# A minibinder for ribulose-phosphate 3-epimerase

The target was a bacterial ribulose-phosphate 3-epimerase.

Target sequence: MIVIEASILSADFARLGEQAREAEAAGVEAIQVDVMDGRFVPNITFGAGVVRALRPLVKVTLDVHLMIVEPERHLEAFAKAGADRLILHQEACPHLHRALQSIRELKMETGVALNPSTPPDALEEVLDLTDLVQVMTVNPGWGGQAFIHSQLEKIRDLKRILDKGEHSTRIAVDGGIDTNTAPLVVDAGATVLVAGSSIYNDKASVADNVAALRSSVV

Starting binder: DDEEEEEEERLLRELMPYLSPDDRFFVENLRKLHRGDDGFLSQEEFIYILKKALKEARRRERRRRRR

Predicted complex (target, then binder):
């Protein structure tokens, strides 16, 4: 089954509550909240407070993508805020194994994101602790970037690693996902699609955009 | 402190007319969070969010008027 997650980073900041509900009503399985600290990436968004404010508005999975330095300092705050999954960047966490254990102890699902420059081999020793790997198909922290096609081979490599070790870990992709790129990443082995501007735009309704994206990966 | 609270109140007053019921609920939840002592949101973070929201709402209103 292919999972669609709506990234509210591309939503209108004056309409975050409404647009979270719109994506849920359109049938997305999760909402991704992108947390940026201005240090790991140049942009700043917000922290656990936005997760806490969204939690009563939607019932779908709240999937938190932490683009922050020292993410292990903030795990409990996001658990208390009502996050269902935390995604850490491998590049931000020198004690990744311990951080993943801590996320599970807090009763959340575990995710690890890989920047475009990071090979999937970096995760081999933590795959048993990892529910989802998010392959960044753009550089994190900037909007409006084009899909990085070289990441397709990284997705295929990750799929082979997971199959060889018989891991149940799912492959998510984030960055430049639309009706043209979604079939490519699904063919490569991804089962979770994180989409922002292809869901939240002025061309069509959220419902129509989600339906189009889902139809593209039959 | 008093300057930040006055700015927060001004931003809220200017933003409220643009907000749907769901977004009013969302913004009021954020306001409660920064006023609590549980550490979820600072007042500075809340003001930052309000500034971004207002800029976006005004940008959308200007586009609507150009039609």
């Amino acid at each position: 089954m292919i999972v669609i997650e709506a990234s509210i980073l591309s939503a209108d900041f004056a309409r975050l509550g409404e647009q979270a509900r719109e994506a849920e009503a359109a049938g997305v399985e999760a909402i991704q909240v992108d947390v940026m600290d201005g240090r790991f990436v140049p942009n700043i968004t917000f922290g656990a407070g936005v997760v806490r404010a969204l939690r009563p508005l939607v019932k779908v999975t709240l999937d938190v993508h932490l683009m922050i330095v020292e993410p292990e300092r903030h795990l409990e705050a996001f658990a208390k805020a009502g996050a269902d999954r935390l995604i850490l960047h491998q590049e931000a966490c020198p004690h990744l194994h311990r951080a993943l254990q801590s996320i599970r102890e807090l009763k959340m699902e575990t995710g690890v994101a890989l920047n475009p420059s990071t090979p999937p081999d970096a995760l081999e020793e933590v795959l048993d602790l990892t529910d989802l790997v998010q392959v960044m198909t753009v550089n994190p922290g900037w909007g409006g970037q084009a899909f990085i096609h070289s990441q397709l081979e990284k997705i295929r490599d990750l799929k082979r690693i997971l199959d060889k070790g018989e891991h149940s870990t799912r492959i998510a992709v984030d960055g430049g996902i639309d009706t043209n790129t979604a079939p490519l990443v699904v063919d490569a082995g991804a089962t979770v699609l994180v989409a922002g501007s292809s869901i939240y735009n002025d061309k069509a309704s959220v419902a129509d955009n989600v339906a189009a994206l889902r139809s593209s990966v039959v | 402190d008093d300057e930040e609270e006055e700015e927060e109140e001004r931003l809220l007053r200017e933003l409220m007319p643009y907000l749907s019921p769901d977004d009013r609920f969302f913004v009021e939840n954020l306001r409660k969070l920064h006023r609590g002592d549980d550490g979820f949101l600072s007042q500075e973070e809340f003001i930052y969010i309000l500034k971004k929201a207002l800029k976006e709402a005004r940008r959308r209103e200007r586009r609507r008027r150009r039609r």

All structures and outcomes here were computed, so the effect of each mutation was inferred from a prediction rather than measured.

## Round 1: Phe26→Leu + Leu30→Phe + Ala53→Met

These three binder mutations greatly improved the modelled interface, and the variant became the parent sequence. On the binder's second helix, Leu26 took over the contacts with target Leu16, Ala53, Leu54 and Leu57, while Phe30 lay where leucine had, against target Val50 and Ala53.

On the third helix, binder Ala53 had touched only target Ala14, whereas the longer methionine also reached target Phe13. That extra nonpolar packing may have outweighed the loss of hydrogen bonds from binder Phe40 and Tyr48 to the target backbone.

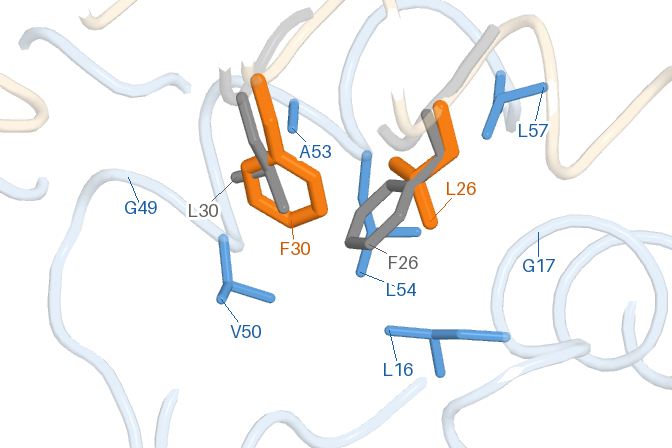
Phe26→Leu and Leu30→Phe near target Leu16, Val50, Ala53, Leu54 and Leu57, with old side chains gray, new ones orange and target residues blue. The close-ups each come from a single predicted structure, whose polar contacts are dashed; the description keeps to bonds found in a majority of the models.

## Round 2: Asp23→Lys + Leu33→Thr + Ala57→Ser

Predicted affinity decreased sharply, and the binder could not be placed reliably. In the parent, Asp23 on the second helix hydrogen-bonded to the backbone of target Leu16, Gly17 and Glu18. A carboxylate can accept such bonds from backbone amides, but lysine's amine cannot. Threonine also shortened the side chain lying against target Gly49, Arg52 and Ala53, while binder Ala57 had only grazed the target.

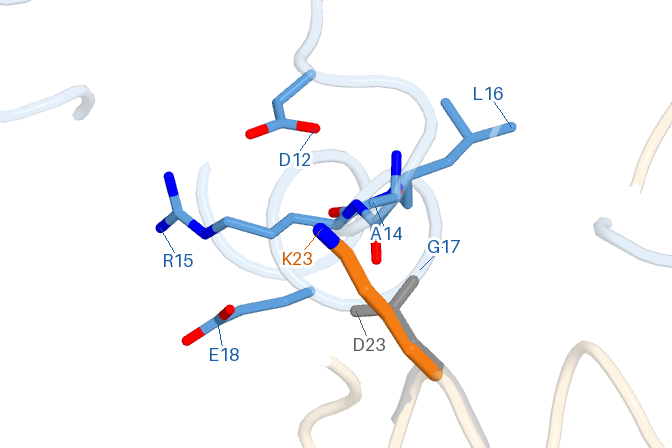
Asp23→Lys, superimposed on the parent's pose, near target Arg15, Leu16, Gly17 and Glu18.

## Round 3: Asp22→Tyr + Ala57→Tyr + Arg60→Tyr

The three tyrosines were predicted to be very damaging, and no dependable pose emerged. Binder Asp22, on the second helix, had formed a salt bridge with target Arg21, and binder Arg60, on the third, with target Asp12. Neutral rings could preserve neither pairing, and their bulk may have added crowding.

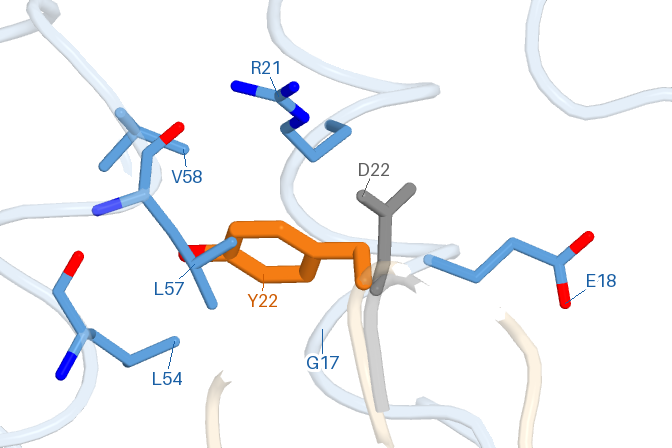
Asp22→Tyr, overlaid on the parent's pose, beside target Gly17, Glu18, Arg21 and Leu57.

## Round 4: Leu26→Phe + Phe30→Leu + Ile49→Leu

This combination was predicted to be tolerated, with no real change, so the parent stayed. Binder Phe26 and Leu30 covered much the same hydrophobic patch as before. On the third helix, Leu49 kept target Phe13 but lost target Phe46.

Undoing two of the first round's mutations at little cost suggested that binder Met53 had supplied much of that gain, although it was never tested alone.

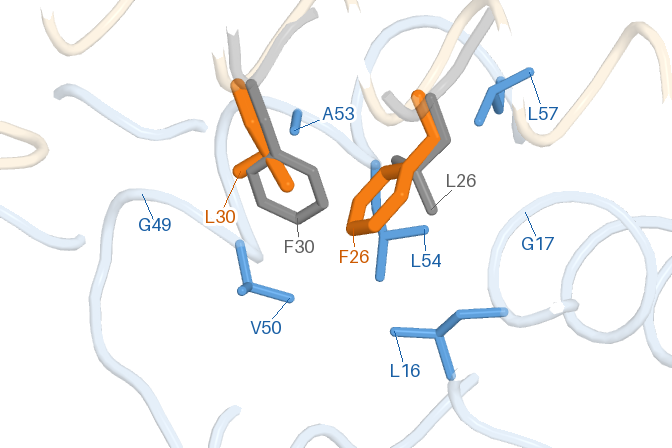
Leu26→Phe and Phe30→Leu against target Leu16, Val50, Ala53, Leu54 and Leu57.

## Round 5: Leu26→Tyr + Leu33→Val + Ile49→Ala

The modelled interface deteriorated severely, leaving the binder's position uncertain. Tyrosine brought a hydroxyl to a site surrounded by target leucines, where it might lack a partner. Valine and alanine trimmed side chains that had reached target Arg52 and Phe13, respectively, so packing could have suffered in several places.

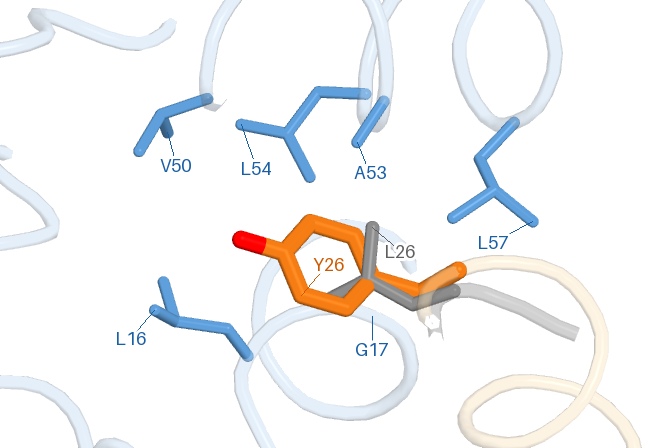
Leu26→Tyr near target Leu16, Ala53, Leu54 and Leu57.

## Round 6: Ser20→Gly + Asp22→Val + Leu26→Phe

Together these were predicted to destabilize the complex strongly. Binder Ser20, in the loop before the second helix, had rested on target Glu18, which glycine scarcely reached. Val22 traded the salt bridge for contact with target Leu57, and Phe26 kept the hydrophobic patch.

These modest changes did not readily explain so large a drop. Glycine may have loosened the start of the helix, or Val22 and Phe26 may have fitted poorly together.

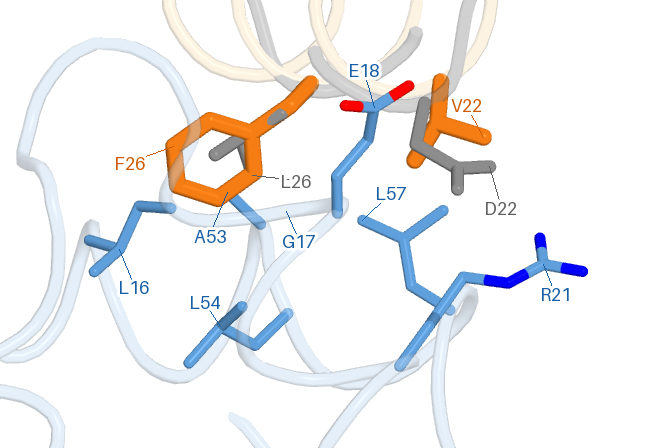
Leu26→Phe and Asp22→Val near target Leu16, Gly17, Arg21 and Leu57.

## Round 7: Phe25→Leu + Leu26→Met + Leu33→Thr

A large decrease in predicted affinity followed, with no trustworthy pose. All three positions lay on the binder's second helix, where Phe25 had covered target Pro56 and Leu57. The replacements at 25 and 26 remained hydrophobic, but threonine is short, polar and less comfortable in helices than leucine. It had also appeared in round 2, making it a suspect.

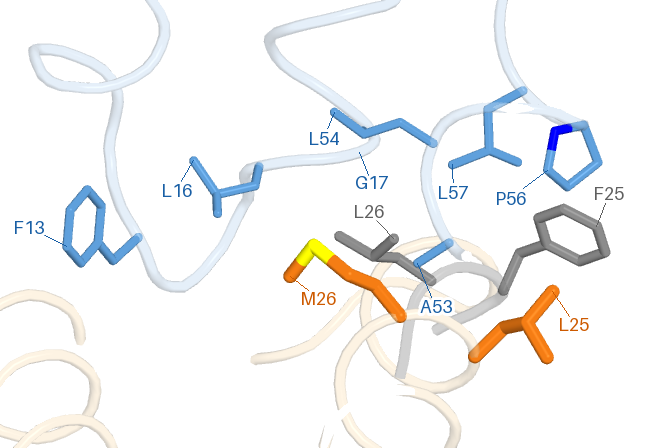
Leu26→Met and Phe25→Leu beside target Leu16, Leu54, Pro56 and Leu57.

## Round 8: Asp22→Asn + Glu56→Gln + Arg60→Tyr

Removing these three charges was predicted to be highly damaging. Binder Asn22 still touched target Arg21 but lost the salt bridge and the packing on target Gly17 and Glu18. On the third helix, Gln56 kept its contacts and removed a like-charge pairing with target Asp12, while Tyr60 made no lasting contact. Any electrostatic relief at 56 was apparently outweighed by the losses elsewhere.

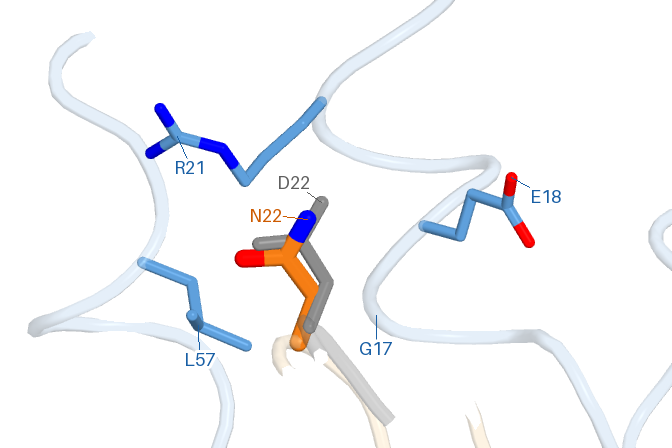
Asp22→Asn near target Gly17, Glu18 and Arg21.

## Round 9: Phe25→Tyr + Phe40→Ile + Lys52→Arg

Here the modelled interface deteriorated drastically, and the docking became unreliable. Binder Phe40, in the loop between the second and third helices, had packed against target Ala48, Arg52, Lys80 and Ala81. A compact, branched isoleucine may not span that site as a ring does. The other mutations were chemically milder, but also altered binder residues that touched the target, at Pro56 and Phe13.

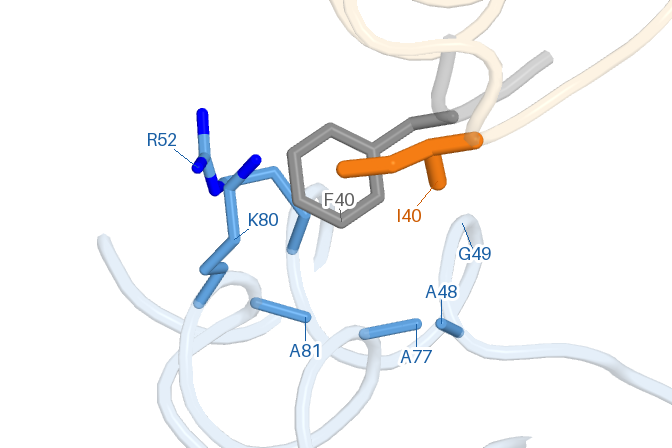
Phe40→Ile among target Ala48, Arg52, Lys80 and Ala81.

## Round 10: Tyr48→Trp + Ile49→Val + Ala57→Lys

Predicted affinity decreased with these third-helix mutations. Binder Tyr48 and Ile49 had both packed on target Phe46. Trp48 made no persistent contact, Val49 retained only target Phe13, and binder Lys52 also lost Phe46. Lys57 remained peripheral, so uncovering the target's Phe46 ring was a plausible cost.

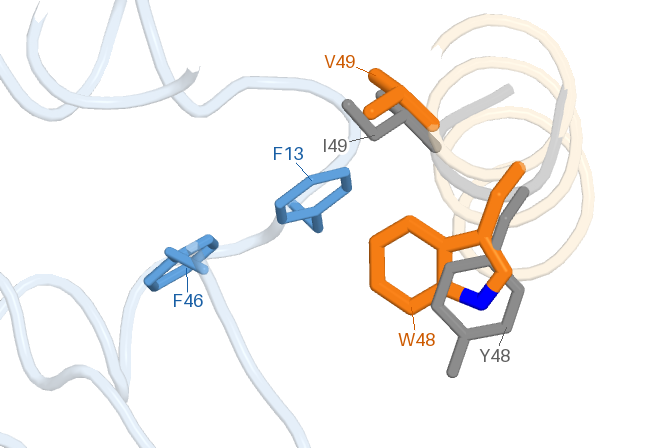
Ile49→Val and Tyr48→Trp with target Phe13 and Phe46.

## Round 11: Leu26→Arg + Tyr48→Trp + Lys52→Val

This set was predicted to destabilize the complex greatly, and it yielded no credible pose. Arginine put a charge where binder Leu26 had met the target's leucine-rich patch, and burying a charge is usually costly. Valine removed the long lysine chain that had lain against target Phe13 and Phe46, and Trp48 had previously failed to engage the target.

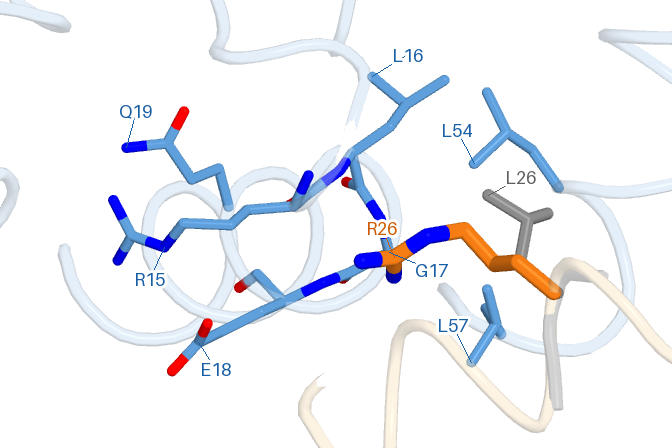
Leu26→Arg, placed on the parent's pose, near target Leu16, Leu54 and Leu57.

## Round 12: Asp23→Phe + Ile49→Val + Lys52→Gln

The modelled interface deteriorated badly, and the binder found no well-defined position. Phenylalanine could not reproduce the hydrogen bonds from binder Asp23 to the target backbone, echoing round 2. Both other mutations shortened side chains facing target Phe13 and Phe46, so the loss could not be assigned to position 23 alone.

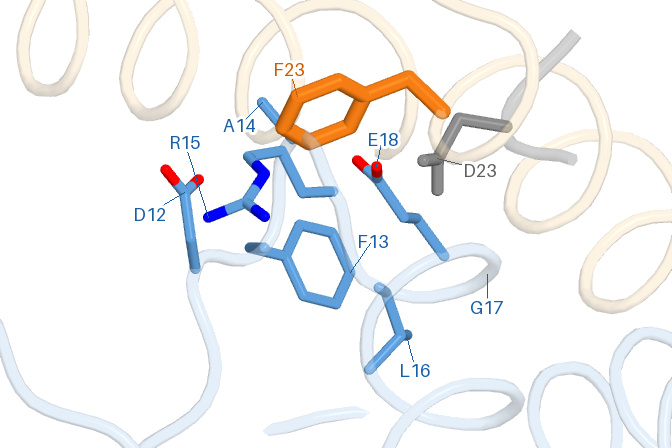
Asp23→Phe, superimposed on the parent's pose, beside target Arg15, Leu16, Gly17 and Glu18.

## Round 13: Phe25→Asp + Phe40→Tyr + Arg60→Leu

The variant was predicted to destabilize the complex. Binder Tyr40 stayed in its site and added hydrogen bonds to the backbone of target Ala77 and Ala81. However, Asp25 lost target Pro56 and hardly reached Leu57, and Leu60 touched target Asp12 without a salt bridge. Those losses probably exceeded anything the new bonds offered.

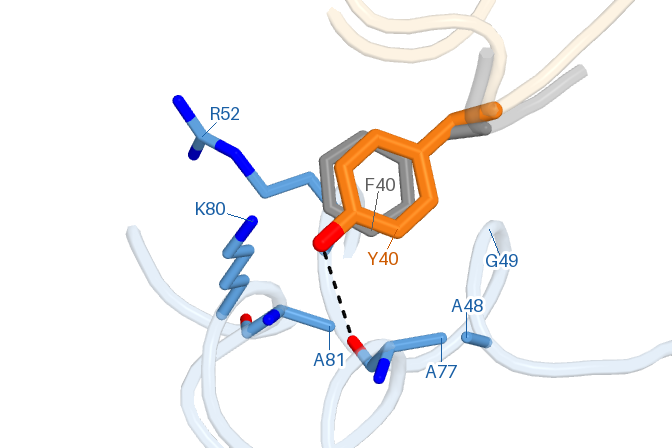
Phe40→Tyr near target Ala48, Arg52, Ala77 and Ala81.

## Round 14: Phe40→Val + Tyr48→Phe + Ile49→Leu

Predicted affinity decreased steeply, and no pose could be trusted. Binder Leu49 had been part of a tolerated set in round 4, which pointed toward the other two mutations. Valine removed the ring beside target Arg52 and Lys80. Phe48 lacked the hydroxyl that had probably bonded to the backbone of target Ile44 in the starting design.

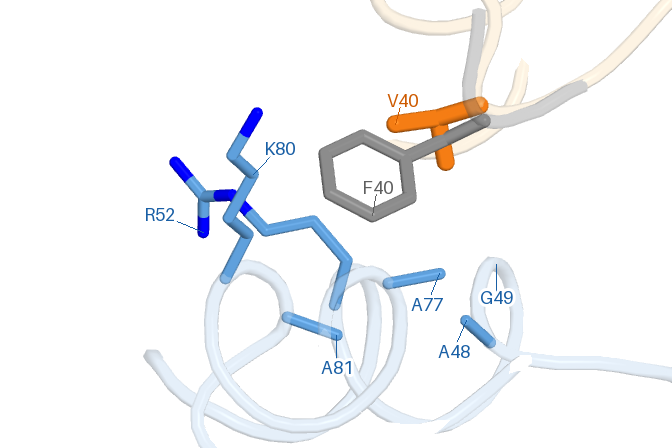
Phe40→Val, overlaid on the parent's pose, among target Ala48, Arg52, Lys80 and Ala81.

## Round 15: Asp22→Ile + Phe30→Leu + Asp38→Glu

These mutations were predicted to be advantageous, and the variant became the new parent sequence. Binder Ile22 gave up the salt bridge but still packed on target Gly17, Glu18 and Arg21, and it reached Leu57. Leu30 kept target Val50 and Ala53, while loop position 38 made no stable contact before or after.

The bonds from binder Phe40 and Tyr48 to the backbone of target Gly49 and Ile44 returned, though binder Leu26 lost target Leu16 and Leu54. The binder may have settled differently. Because Val22 had made similar contacts in a much poorer variant, the gain could not simply be credited to a hydrophobic residue at 22.

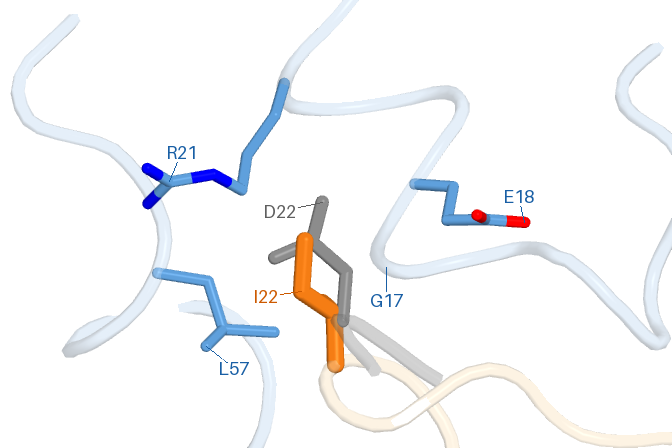
Asp22→Ile against target Gly17, Glu18, Arg21 and Leu57.

## Round 16: Leu26→Phe + Leu33→Phe + Arg35→Met

Relative to the new parent, the modelled interface deteriorated greatly, so these second-helix mutations were dropped. Binder Phe26 extended from target Leu57 to Leu16, Val50, Ala53 and Leu54. Phe33 kept target Arg52 but lost Gly49, and position 35 stayed clear of the target.

The contacts explained little, since the design had gained packing partners. A rigid ring at 33 may have fitted poorly, or Phe26 may have suited Ile22 badly, as suspected with Val22.

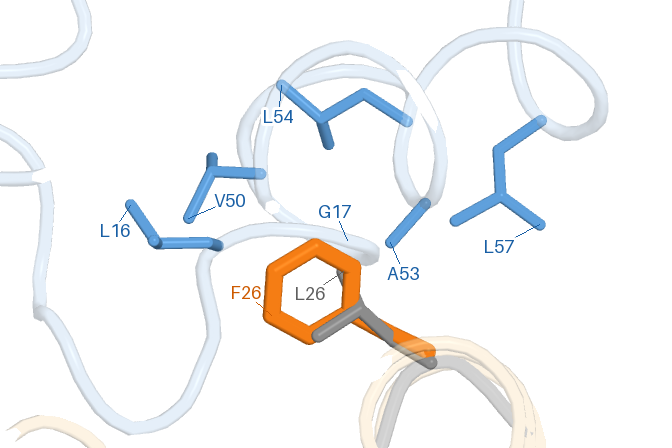
Leu26→Phe near target Leu16, Val50, Ala53, Leu54 and Leu57.

## The final design

The best design came from round 15 and carried Asp22→Ile + Phe26→Leu + Asp38→Glu + Ala53→Met relative to the start. Its modelled interface was confident and greatly improved.

Final binder: DDEEEEEEERLLRELMPYLSPIDRFLVENLRKLHRGDEGFLSQEEFIYILKKMLKEARRRERRRRRR

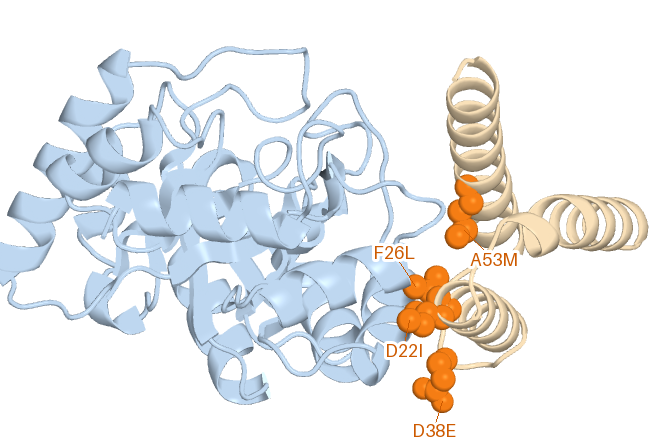
The final complex, with the target pale blue, the binder pale orange and side chains that differ from the start as orange spheres.

## What this target wants from a binder

The predictions favored a nonpolar face on the binder's second helix, with Ile22, Phe25 and Leu26 around target Leu57, Leu30 on target Val50 and Ala53, and Leu33 on target Gly49 and Arg52. They also favored an aromatic ring at loop position 40, and binder Ile49, Lys52 and Met53 against target Phe13.

Polar anchors in the preferred design were binder Ser20 at target Glu18, binder Asp23 and Tyr48 on the target backbone, and binder Arg60 paired with target Asp12.

Every variant that replaced binder Asp23, Phe25, Leu33, Tyr48, Lys52 or Arg60 fared worse in the predictions, as did those with a branched aliphatic residue at 40 or a polar group at 26. Since mutations always came in threes, these were patterns to be wary of, with no single substitution proven responsible.